Designing a minibinder against a Chloroflexota cupin

The target was a cupin from Chloroflexota, possibly a single domain of a larger protein. Its binding site consisted mainly of β-strands bearing exposed aromatic side chains, bordered by loops with polar and charged residues.

Target sequence: MAVKQDVVTITRWTGGQHPSISAINRLMNKEGLTPYLWSHSPNTRQAVRSHGYHKVLYVAEGSVEVILPDSNQRVVLRRGDRLDVPAGVRHGLHVGSGGAKCIEAALRPIR

Starting minibinder, 76 residues: QEELEEVNTSELSKEQKKALLRRFDSPRNAAVIREAIRLIETGDKAAIERFQEEIDDIPLEPRFAIALDHILSALQ

The binder's N-terminal loop ran along target strand residues Y36 to H40, while its fourth helix lay against target W38, R49 and Y53. All structures and effects on binding described here were computed rather than measured.

The first trial, E6→K in the N-terminal loop, was predicted to weaken binding. The glutamate had rested against target L37, hydrogen-bonded to S39 and formed a salt bridge with K101. Lysine only grazed L37, and the neighboring backbone hydrogen bonds to that residue disappeared. Placing a positive charge beside K101 probably loosened the loop.

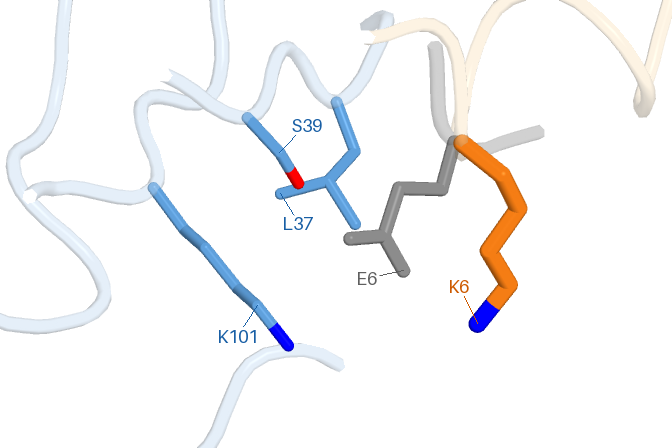
E6→K near target L37, S39 and K101, with the old side chain gray, the new one orange and target residues blue. In every panel, a dashed line is a polar contact in that particular model; the discussion ignores those that don't recur across predictions.

S73→P, in helix 4, also came out behind the starting design in the prediction. Serine had lightly touched target Q46 and R49, whereas proline made no lasting contact. Proline lacks a backbone amide hydrogen and may also have disturbed the helix.

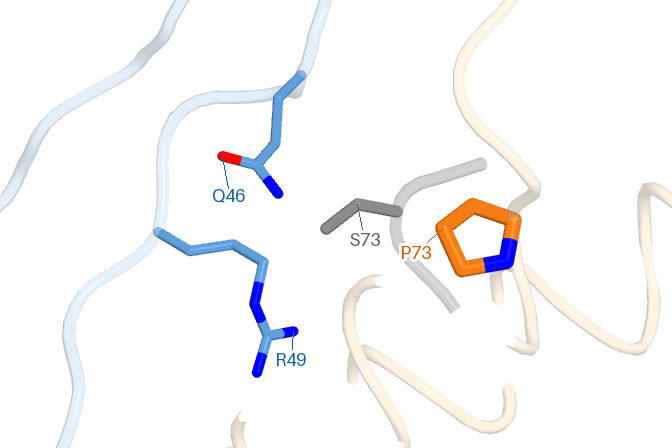
S73→P with target Q46 and R49.

One turn earlier in that helix, D69→L was predicted to be deleterious. Aspartate had formed a salt bridge with target R49 and leaned on H51, while leucine merely brushed R49 and Y53. A nonpolar side chain apparently could not make up for the lost charge pair.

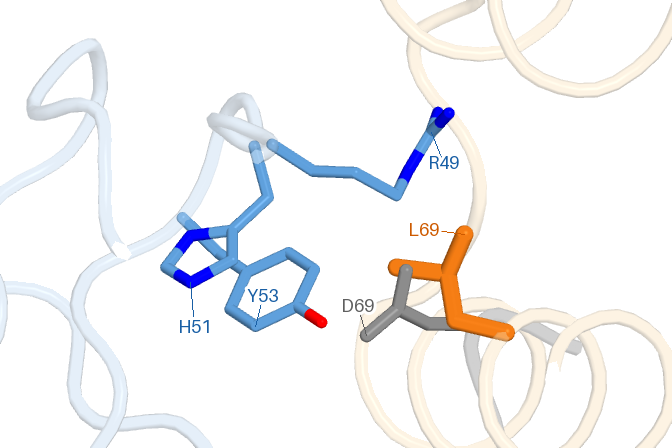
D69→L beside target R49, H51 and Y53.

The next trial combined V7→R and N8→T, giving what was expected to be a weaker binder. Arginine preserved valine's backbone hydrogen bonds to target L37 and S39 and added contact with Y36. Threonine, however, only skimmed target S39, against which asparagine had packed. Either substitution could have been responsible.

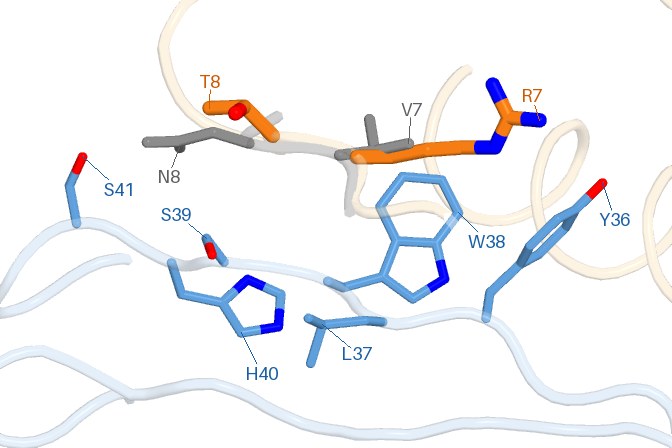
V7→R and N8→T along target Y36 to S41.

I66→V, in helix 4, was predicted to be neutral, and the starting design remained the current lead. Valine kept isoleucine's contacts with target W38, Y53 and A105 and also met A106, suggesting that this hydrophobic patch tolerated a slightly smaller branched side chain.

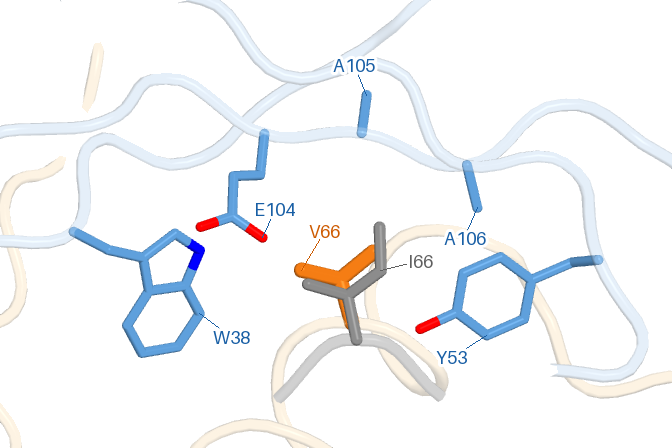
I66→V among target W38, Y53, A105 and A106.

D56→N, in helix 3, came out ahead in the prediction and became the current lead. Aspartate had simply rested on target H51. Asparagine kept that contact and hydrogen-bonded to the backbone of target S50 and G52. Its amide can donate hydrogen bonds as well as accept them, which may have helped in this version of the binder.

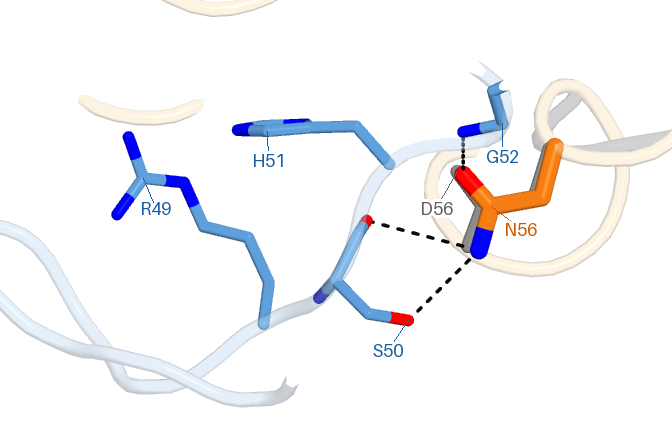
D56→N at target S50, H51 and G52.

Together, L4→N and V7→M were predicted to weaken binding. Leucine had nestled among target N25, P35, Y36, L37 and I103, but asparagine retained only a glancing contact with P35. Methionine reproduced valine's contacts. Loss of the hydrophobic anchor at position 4 was thus the likelier cause, although the trial did not isolate it.

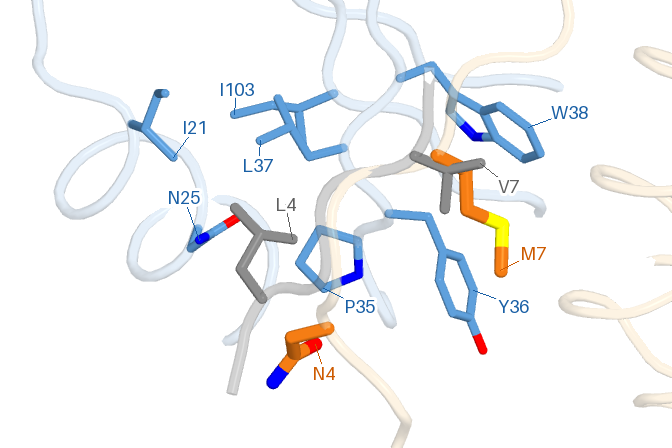
L4→N and V7→M with target N25, P35, L37, W38 and I103.

T9→F, in the N-terminal loop, was predicted to strengthen binding greatly and was carried forward. In the preceding lead, threonine had packed only against target W38. Phenylalanine reached Y36, W38 and H40, with a backbone hydrogen bond to S39. Binder S10 also engaged target H40, and binder I66 shifted from target W38 to Y36. The broad ring probably covered this aromatic surface better than a small polar side chain could.

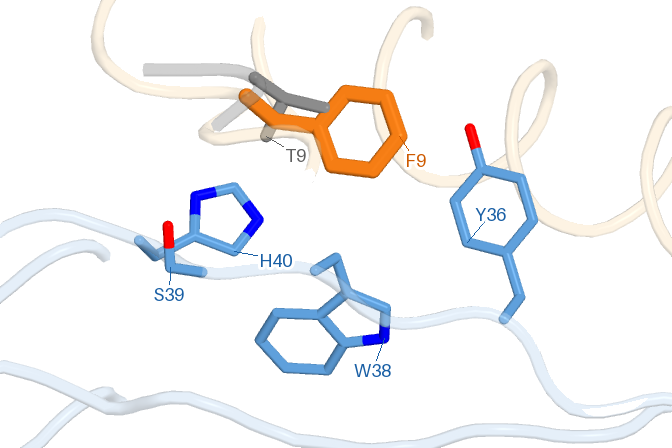
T9→F against target Y36, W38, S39 and H40.

The pair N8→Q and I66→L came out far behind the new lead in the prediction. Glutamine still lay on target S39. Leucine kept target E104 and A105 but exchanged Y36 and A106 for Y53, while binder S10 lost contacts with target H40 and S41. Leucine's different branching may have mattered, but these modest shifts did not clearly explain so large an effect.

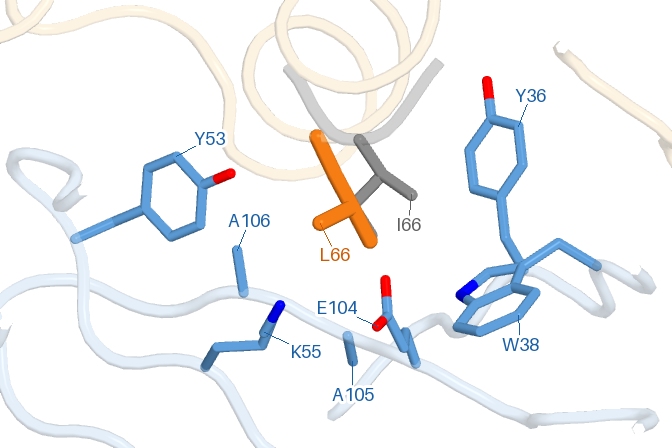
I66→L with target Y36, Y53, E104, A105 and A106.

Introducing E6→F with R63→F was predicted to be strongly deleterious. F6 found hydrophobic neighbors in target I21, L37 and I103 but gave up the K101 salt bridge and S39 hydrogen bond. Binder L4 lost much of its packing, perhaps crowded out by the ring. In helix 4, F63 stayed against target T34 and Y36 without arginine's hydrogen bond to the P35 backbone. The two contributions could not be separated.

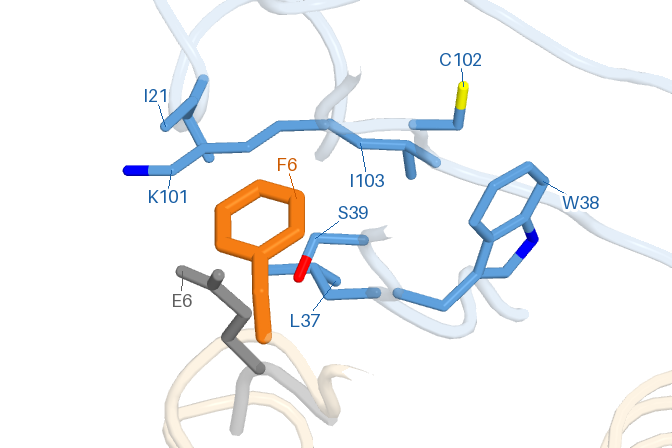
E6→F near target I21, L37, S39, K101 and I103.

D57→T, in helix 3, left predicted binding essentially unchanged and was not retained. Neither side chain made sustained contact with the target, consistent with a position outside the interface.

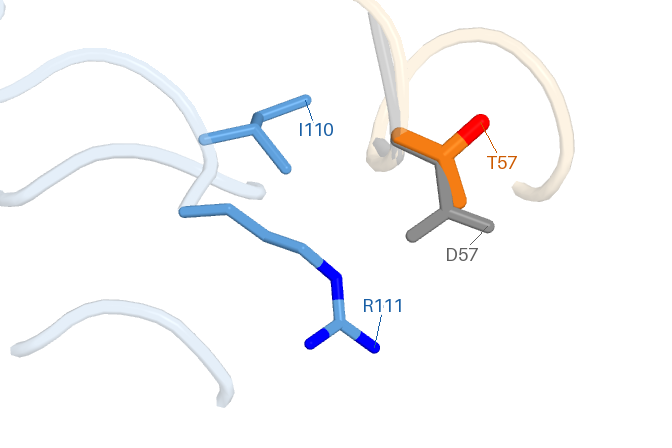
D57→T with target I110 and R111.

A design carrying A65→I and I66→K was expected to be a much weaker binder. Alanine had sat against target Y53, and I66 against target Y36, E104, A105 and A106. The variant could not be placed reliably on the target, so its contacts were unknown. Extra bulk at position 65 or a charge in a largely nonpolar patch were plausible causes.

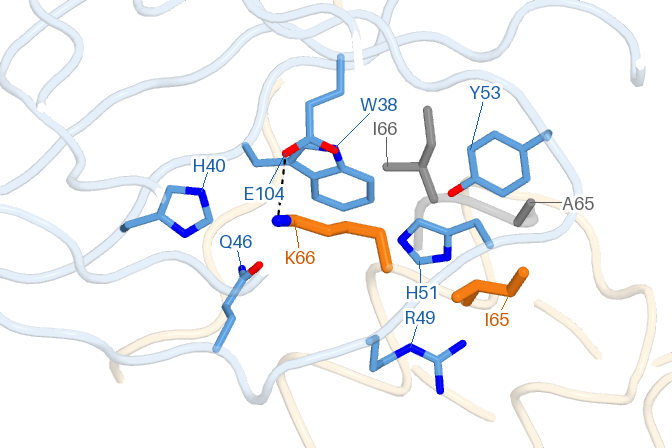
A65→I and I66→K with target W38, Y53 and E104.

H70→Q and S73→D, both in helix 4, were jointly predicted to be beneficial and entered the current lead. Glutamine kept histidine's packing on target W38 and its hydrogen bonds to H40 and Q46, though not those to W38 and E104. Aspartate replaced serine's hydrogen bond to target R49 with a salt bridge and also bonded to the A47 backbone. The added charge pairing offered a reasonable explanation, but neither substitution was tested alone.

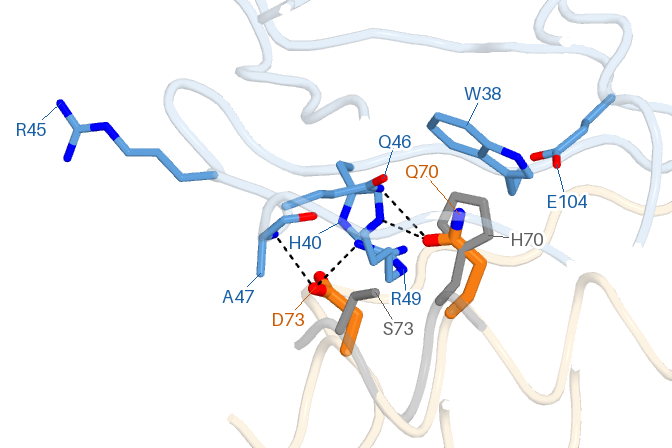
H70→Q and S73→D with target W38, H40, Q46, A47 and R49.

The reversion F9→T came out far behind in the prediction. Threonine hydrogen-bonded to target S39 and H40 and still touched W38, but it did not reach Y36. Binder E6 and S10 also lost contacts. Polar bonds seemed a poor replacement for aromatic packing here, and phenylalanine stayed.

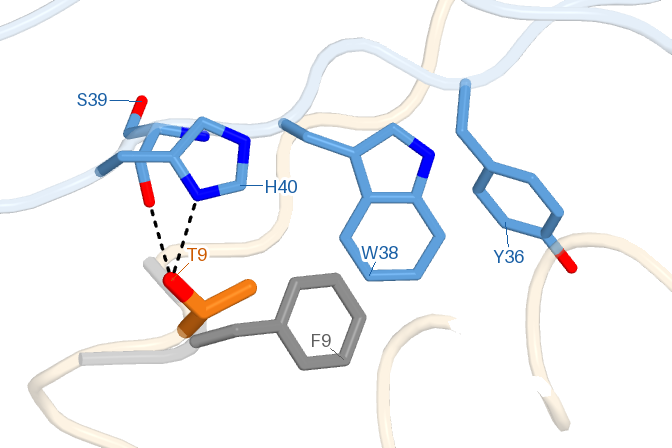
F9→T beside target Y36, W38, S39 and H40.

Another reversion, N56→D, was predicted to be neutral, so asparagine was kept. Aspartate lost the hydrogen bonds to target S50 and G52 but remained on H51, and its backbone bonded to R108. That contact may have compensated, and asparagine's earlier advantage appeared to depend on the rest of the binder.

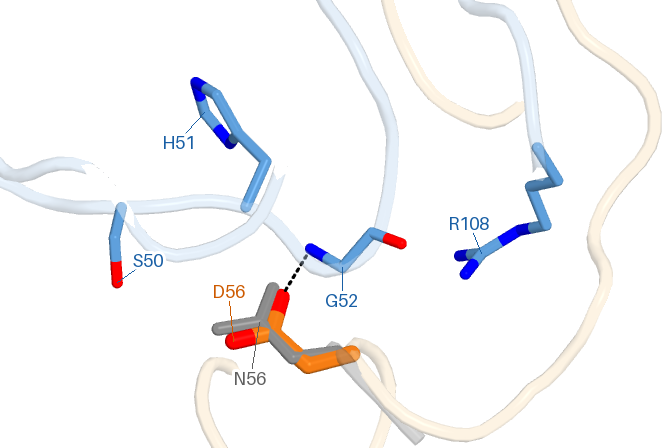
N56→D with target S50, H51, G52 and R108.

Combining L4→T with A65→Y was predicted to weaken binding sharply. Threonine scarcely reached target L37, where leucine had also packed against N25, P35 and I103, and binder V7 lost its backbone hydrogen bond to L37. Tyrosine, like alanine, contacted target Y53. The contacts again pointed to the anchor at position 4, although a cost from the bulky tyrosine could not be excluded.

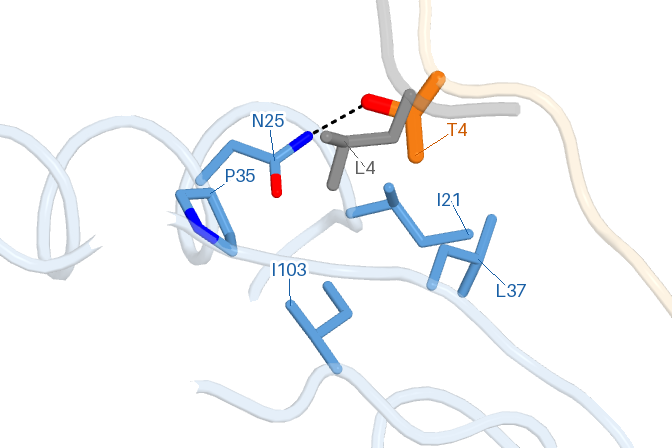
L4→T among target N25, P35, L37 and I103.

The best design overall carried T9→F, D56→N, H70→Q and S73→D. It came out far ahead of the starting design in the prediction, and its interface was modelled with confidence.

Final sequence: QEELEEVNFSELSKEQKKALLRRFDSPRNAAVIREAIRLIETGDKAAIERFQEEINDIPLEPRFAIALDQILDALQ

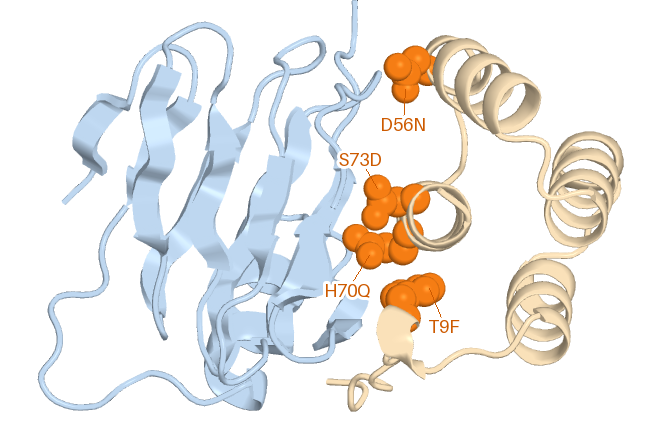
The final complex, with the target pale blue, the binder pale orange and side chains that differ from the start as orange spheres.

For this target, the predictions favored a binder loop paired through its backbone with target L37 and S39 and secured by well-matched side chains. The clearest preference was for an aromatic ring at binder position 9, covering target Y36 and W38. Glutamate at position 6 suited target K101, and leucine at position 4 appeared to anchor the loop near target P35 and I103.

In helix 4, the favored arrangement was isoleucine or valine at position 66, aspartates at 69 and 73 around target R49, and glutamine at 70, whose support came only in combination with D73. Asparagine at position 56 in helix 3 helped in one context only. The predictions argued against lysine at 6, threonine at 9, leucine at 69 and proline at 73. Paired substitutions also cautioned, less directly, against small polar residues at 4, phenylalanines at 6 and 63, bulk at 65, and leucine or lysine at 66.